# Fitting an antibody to a cupin surface

A proline, set in a loop between a glycine and a glutamate, marks this site on a cupin type-2 domain-containing protein from Alphaproteobacteria. The binder is an antibody Fv with heavy and light chains. All structures and binding effects here, however believable, are computed rather than measured.

Target sequence, possibly one domain of the protein: MIGIAEIAPNVSIGRHTHPGPESGYLIEGGFELLIDGEAPRMLKAGDSYKVPPRTVHDAKTGPEGAKVIATYVVEKGQPIASPAK

Starting antibody: VH: DVQLQESGPSLVKPSQTLSLTCSVTGDSITSRGWSWIRKFPGNRLEYMGYVTKHGGTAYNPSLKSRISITRDTSKNQYYLDLNSVTTEDTATYYCANVSLYYWGQGTLVTVSA VL: DIVLTQSPATLSVTPGNSVSLSCRASQSVSLWLHWYQQKSHESPRLLIKFASTLHSGIPSRFSGSGSGTDFTLSINSVETEDFGMYFCQQSYNAPYTFGGGTKLEIK

Co-folded model of the target and the binder:
Amino acid sequence: MIGIAEIAPNVSIGRHTHPGPESGYLIEGGFELLIDGEAPRMLKAGDSYKVPPRTVHDAKTGPEGAKVIATYVVEKGQPIASPAK
Amino acid sequence: DVQLQESGPSLVKPSQTLSLTCSVTGDSITSRGWSWIRKFPGNRLEYMGYVTKHGGTAYNPSLKSRISITRDTSKNQYYLDLNSVTTEDTATYYCANVSLYYWGQGTLVTVSA
Amino acid sequence: DIVLTQSPATLSVTPGNSVSLSCRASQSVSLWLHWYQQKSHESPRLLIKFASTLHSGIPSRFSGSGSGTDFTLSINSVETEDFGMYFCQQSYNAPYTFGGGTKLEIK
Repeated sequence: MIGIAEIAPNVSIGRHTHPGPESGYLIEGGFELLIDGEAPRMLKAGDSYKVPPRTVHDAKTGPEGAKVIATYVVEKGQPIASPAK
Repeated sequence: DVQLQESGPSLVKPSQTLSLTCSVTGDSITSRGWSWIRKFPGNRLEYMGYVTKHGGTAYNPSLKSRISITRDTSKNQYYLDLNSVTTEDTATYYCANVSLYYWGQGTLVTVSA
Repeated sequence: DIVLTQSPATLSVTPGNSVSLSCRASQSVSLWLHWYQQKSHESPRLLIKFASTLHSGIPSRFSGSGSGTDFTLSINSVETEDFGMYFCQQSYNAPYTFGGGTKLEIK
């Protein structure tokens, strides 16, 4: 599944997982990517990222918000995202 | 190369509205968000609010009922209106982009009877 | 509001020596902490973004470190053009806030 998301300024997505991998590319703005077990990364327009399957992660936008092209590998009947602790 | 220039009055009387203009060159005003910052006597800085690239606004709660940030995309300008000013609003006012990478030169506004 | 407390308020240094300036946040701001320099009669100038990233065009004698609540701006071998005010600023939660500043002056 491929989609474009526009994320408002100053938004935390919340800790969550995906059953399959996520790949993304920032078109505009930026966000902090928090992947469990990895150092935080600040991403800006032109950067890409990957999140492994079933890996807890979070994202937070700053004052510019973000526009992202994201891809998810999902199985039929599974939710795209699940909350995590 | 993005450049910002503040303009407006340097003296405003109490209870009036402070109105400032920021002229932006080197970028379209719709390509990013823009903000107003002020510096009080004694070196205290305050982030007043911003307008997004899509025209949405967010304001510091301390100013919420008095502040308005608007823009005119045909002039490539955005504006600060601060209502009902008091002498406590005396400050140097700066325009900047929302992430504060680009700053105008600043304009001192004195509120005095 | 997130309060940023800078210390010391004033720092006197002889050119050529190195200094460190502190900024402490009242709650975690993760990496959303930025450093600005402001000289007399000038606008603020961005030095360091996201705690440790040197802004384009800023001399490499400036560096930043920290995350969460404790942040440091370091200046190696201070030069005469470095004297002025230094502010930290957080963009983690609205309203975005600044520290009270550190004045760097010649000893």

Numbering is sequential along each chain, and antibody residues are marked heavy or light. Each round makes replacements in the template, the best design so far, and is compared with it.

## Round 1: heavy G33T

Problem: What does threonine do in place of a CDR-H1 glycine?

Solution: With heavy G33T, predicted affinity is much higher. Neither residue touches the target steadily, but contacts shift elsewhere. Light W32 trades target K60 for F31 and P63, and the backbone of light S91 gains a hydrogen bond to target N10. Threonine may restrict the loop's flexibility and help seat the antibody indirectly. This design becomes the template.

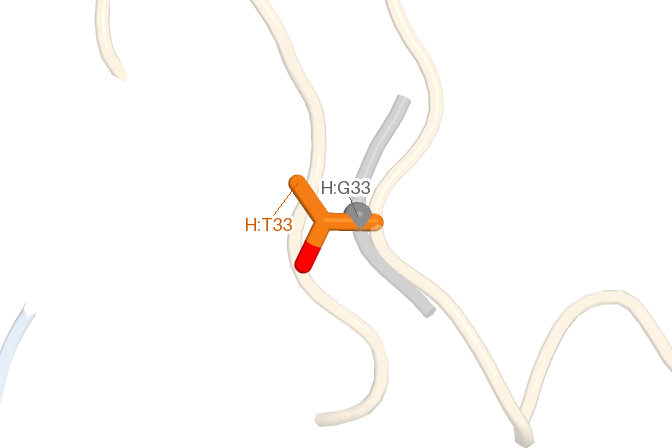
Heavy G33T, with no target residue near enough to draw; close-ups show old side chains gray, new ones orange and target residues blue. Only one of the repeated predictions is pictured each time, with dashes for its possible hydrogen bonds; the discussion ignores those that don't recur across predictions.

## Round 2: light Y96F

Problem: Does this CDR-L3 tyrosine need its hydroxyl?

Solution: Light Y96F is predicted to diminish binding greatly. Tyrosine hydrogen-bonds to target N10 and rests against N10 and P63, whereas phenylalanine keeps only P63. Light S91 also loses its bond to N10, although heavy Y50 picks one up. The hydroxyl probably helps anchor this loop, and tyrosine stays.

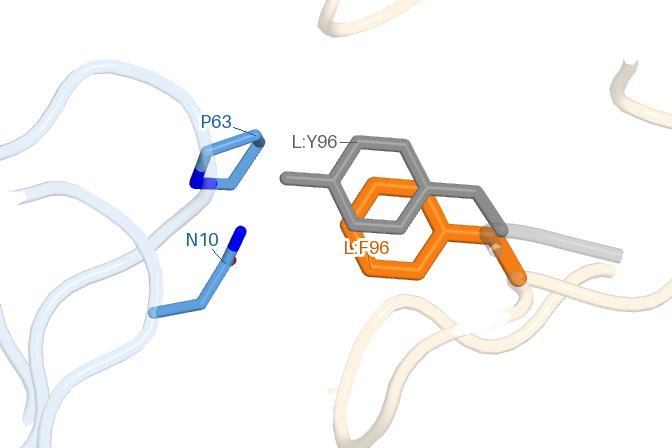
Light Y96F with target N10 and P63.

## Round 3: heavy S99Y + light L31I

Problem: How does a CDR-H3 ring fare alongside a CDR-L1 isoleucine?

Solution: Heavy S99Y + light L31I gives a poorer predicted binder. The tyrosine preserves serine's hydrogen bond to target E64 and leans on P63 and E64. Isoleucine extends leucine's contact with target M42 to E32 and P40. However, light W32 leaves target F31 and P63, and light S91 releases N10. The new contacts may displace better ones. Neither replacement is kept.

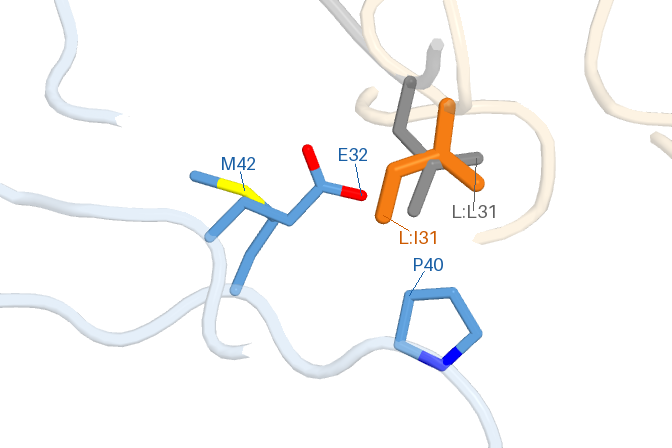
Light L31I with target E32, P40 and M42.

## Round 4: light S30P + light A94L

Problem: What follows from a proline in CDR-L1 and a leucine in CDR-L3?

Solution: Predicted affinity decreases sharply with light S30P + light A94L, and no reliable bound arrangement emerges. In the template, serine hydrogen-bonds to target E32 and alanine grazes N10. Proline cannot donate that bond and leucine might crowd N10, but the effects cannot be separated. The template stands.

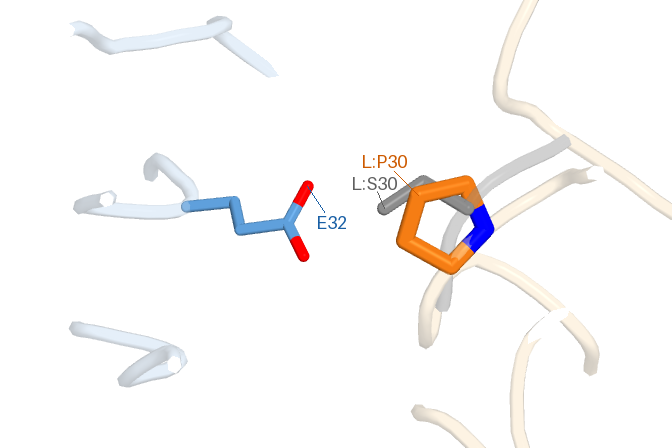
Light S30P with target E32.

## Round 5: light N93D

Problem: What happens when CDR-L3 offers a negative charge to a target lysine?

Solution: Light N93D leaves predicted affinity about the same. Asparagine's hydrogen bond to target K60 becomes a salt bridge. The cost of stripping water from the charges may offset their attraction. Asparagine remains.

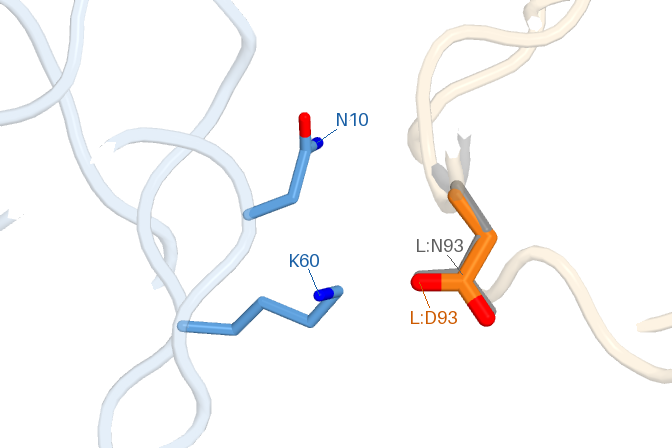
Light N93D with target N10 and K60.

## Round 6: heavy V98A

Problem: How does a smaller side chain serve in CDR-H3?

Solution: Predicted affinity is lower with heavy V98A. Valine touches target P63 and E64, but alanine reaches only P63. Heavy S99 loses its bond to target E64, and light W32 slips off F31 and P63. New hydrogen bonds from heavy T33 and H54 apparently fail to compensate. Valine, which seems to fill this space better, is retained.

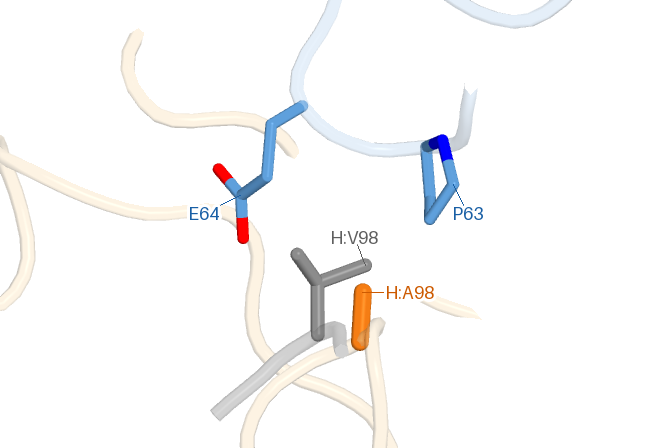
Heavy V98A with target P63 and E64.

## Round 7: heavy Y50H + light A94P

Problem: What comes of changing positions at the rim of the interface?

Solution: Heavy Y50H + light A94P is an essentially equal predicted binder. The CDR-H2 tyrosine only brushes target P9, and histidine has no lasting contact. Proline sits more closely against target N10 than alanine does. Either both replacements matter little or their effects cancel. The template is unchanged.

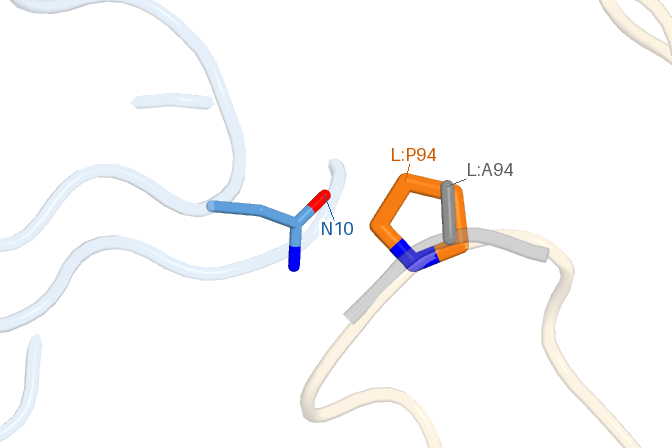
Light A94P with target N10.

## Round 8: light Y96M

Problem: Can a flexible, nonpolar side chain stand in for tyrosine?

Solution: Light Y96M makes a far poorer predicted binder. Like phenylalanine, methionine keeps target P63 but gives up N10. The backbones of light S91 and Y92 lose their bonds to N10 too. Both variants suggest that nonpolar contact alone is insufficient here, so tyrosine stays.

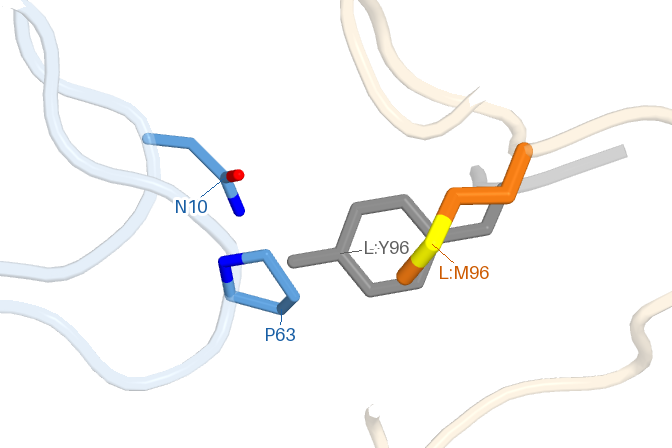
Light Y96M with target N10 and P63.

## Round 9: heavy V98M

Problem: How does a longer side chain serve in CDR-H3?

Solution: Heavy V98M is predicted to diminish binding severely. The model finds no trustworthy placement, so methionine's contacts are unknown. Together with the alanine result, this suggests that the space beside target P63 and E64 suits valine's compact, branched shape. Valine is kept.

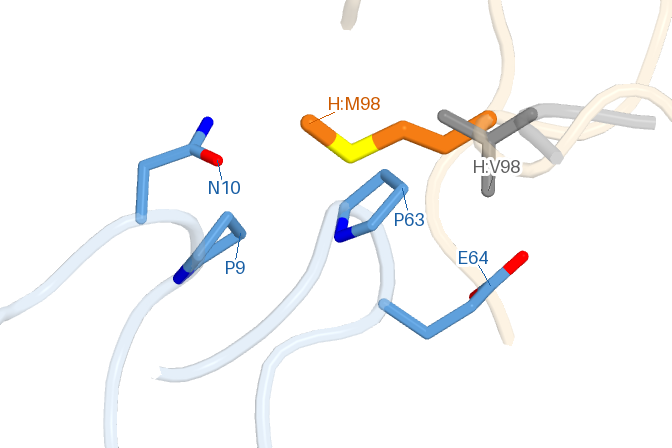
Heavy V98M with target P9, N10, P63 and E64.

## Round 10: light S91L

Problem: What does leucine offer beside the target's loop proline?

Solution: With light S91L, predicted affinity decreases. Both serine and leucine touch target P63, but the backbone hydrogen bond to N10 disappears. Leucine's bulk may push the CDR-L3 backbone out of position. The replacement is dropped.

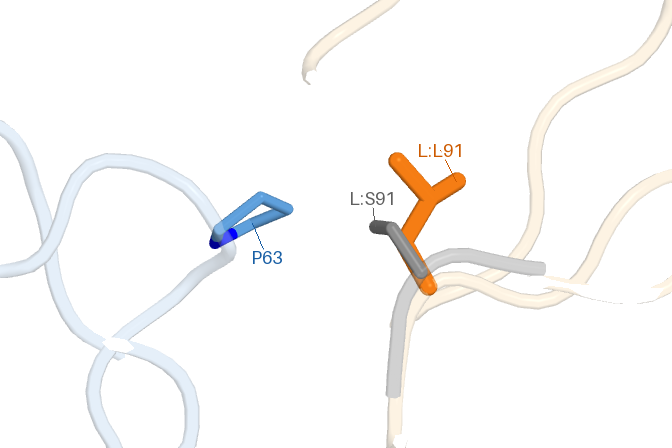
Light S91L with target P63.

## Round 11: light S30E + light L31I

Problem: How do neighboring glutamate and isoleucine behave in CDR-L1?

Solution: Predicted affinity is far lower for light S30E + light L31I. Serine's hydrogen bond to target E32 gives way to a close approach of negative charges, while isoleucine touches both E32 and M42. Heavy S99 loses its bond to target E64, and light W32 loses F31 and P63. Repulsion is a likely cause, though isoleucine may contribute. Neither is carried forward.

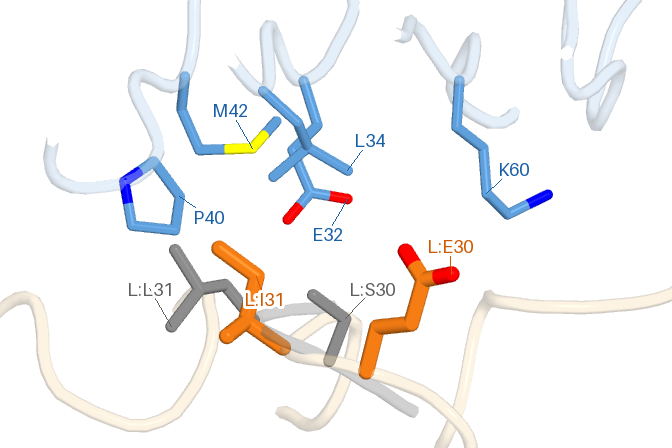
Light S30E + light L31I with target E32, L34, P40, M42 and K60.

## Round 12: heavy K53R + light L31I

Problem: What does a CDR-H2 arginine do when paired with that isoleucine?

Solution: Heavy K53R + light L31I is predicted to diminish binding substantially. Lysine forms a salt bridge with target E28, while arginine bridges both E28 and E64, and heavy S99 loses its bond to E64. Arginine may compete for that glutamate. Isoleucine again adds contact with target E32, and since it is never tried alone, its share is unknown. The template stands.

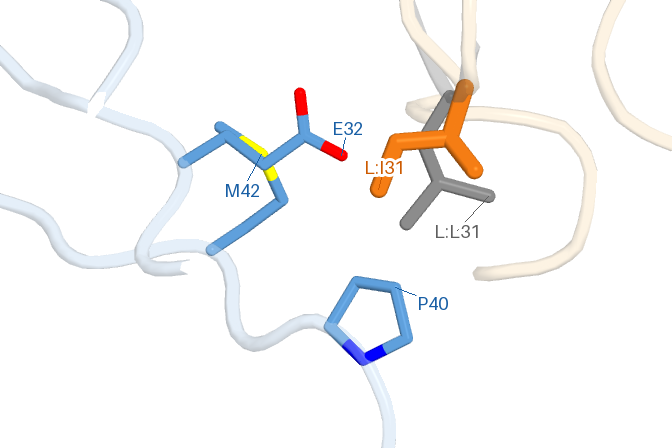
Light L31I with target E32, P40 and M42.

## Round 13: light F50K + light Y92D

Problem: Can charged residues take over from aromatic ones?

Solution: Light F50K + light Y92D yields a much poorer predicted binder, with no dependable docking geometry. In the template, the CDR-L2 phenylalanine covers target M42. The tyrosine lies along target K60, its backbone hydrogen-bonding to N10 and K60. Losing either ring could remove useful nonpolar contact, and both are retained.

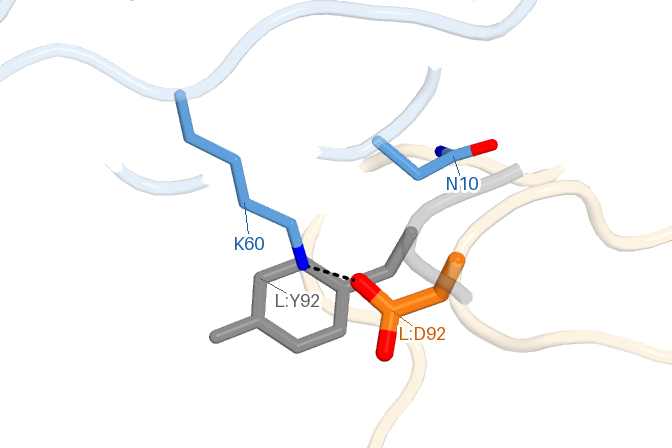
Light Y92D with target N10 and K60.

## Round 14: heavy Y50N + light S91P

Problem: What results from a smaller CDR-H2 residue and a CDR-L3 proline?

Solution: Heavy Y50N + light S91P is predicted to boost binding. Asparagine gives up tyrosine's faint contact with target P9. Proline, unlike leucine, preserves both the P63 contact and the backbone bond to N10, necessarily through its carbonyl. Light L31 gains target P40, and light W32 exchanges P63 for K60. Proline may hold the loop in a suitable shape, but neither replacement can be credited alone. Both enter the template.

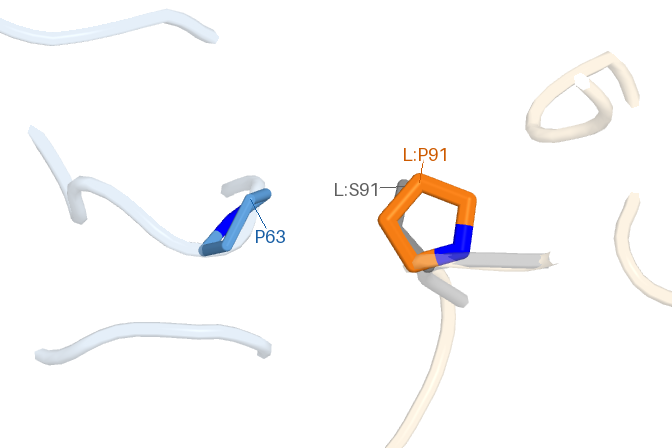
Light S91P with target P63.

## Round 15: light Y92P + light N93R

Problem: How do proline and arginine fare further along CDR-L3?

Solution: Predicted affinity decreases steeply with light Y92P + light N93R. Proline keeps the backbone bond to target N10 but loses tyrosine's bond and side-chain contact with K60. Arginine forfeits asparagine's bond to K60 and merely skims N10. Light W32 also leaves target K60, and light L31 leaves P40. Abandoning the lysine plausibly explains the drop. Neither replacement is kept.

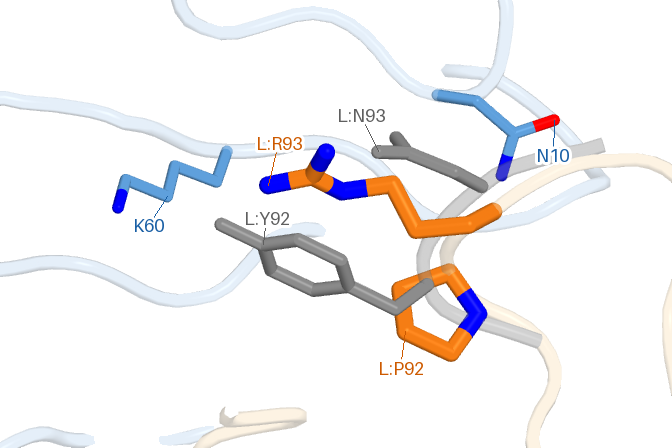
Light Y92P + light N93R with target N10 and K60.

## What this target wants

The best design, from round 14, carries heavy G33T + heavy Y50N + light S91P. Its interface is modelled with confidence, and its predicted affinity is much higher than at the start.

Final antibody: VH: DVQLQESGPSLVKPSQTLSLTCSVTGDSITSRTWSWIRKFPGNRLEYMGNVTKHGGTAYNPSLKSRISITRDTSKNQYYLDLNSVTTEDTATYYCANVSLYYWGQGTLVTVSA VL: DIVLTQSPATLSVTPGNSVSLSCRASQSVSLWLHWYQQKSHESPRLLIKFASTLHSGIPSRFSGSGSGTDFTLSINSVETEDFGMYFCQQPYNAPYTFGGGTKLEIK

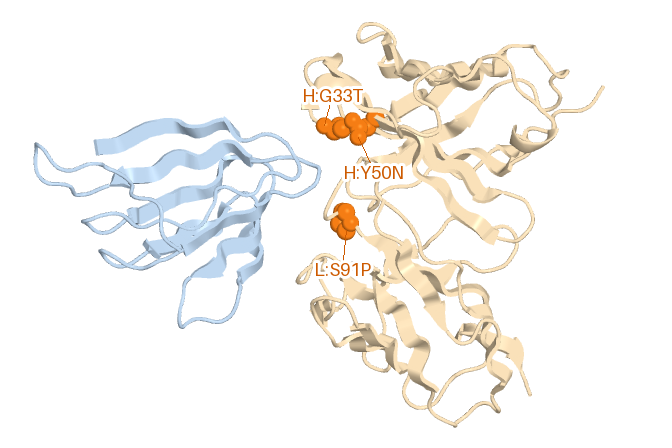
The final complex, with the target pale blue, the binder pale orange and side chains that differ from the start as orange spheres.

The predictions favor an interface carried largely by the light chain. Light W32, never replaced, spans target F31, E32, M42 and K60 through G62, while nonpolar light L31 and F50 also cover M42. Light Y96 needs its hydroxyl for target N10, and a compact residue at light 91, serine or proline, preserves the backbone bond there. Target K60 is served by the ring and backbone of light Y92 and by asparagine or aspartate at light 93.

The target's glutamates are met by small hydroxyl donors, light S30 at E32 and heavy S99 at E64, and by heavy K53 at E28. Valine suits heavy 98 beside target P63, and threonine is favored over glycine at heavy 33 despite making no steady contact.

The predictions argue against shrinking or lengthening heavy V98, putting leucine at light 91, or removing the hydroxyl of light Y96. Less certainly, because the evidence comes from paired replacements, they disfavor negative charge beside target E32, charges in place of the interface rings, and loss of the K60 contacts. Extra contacts alone do not ensure higher predicted affinity.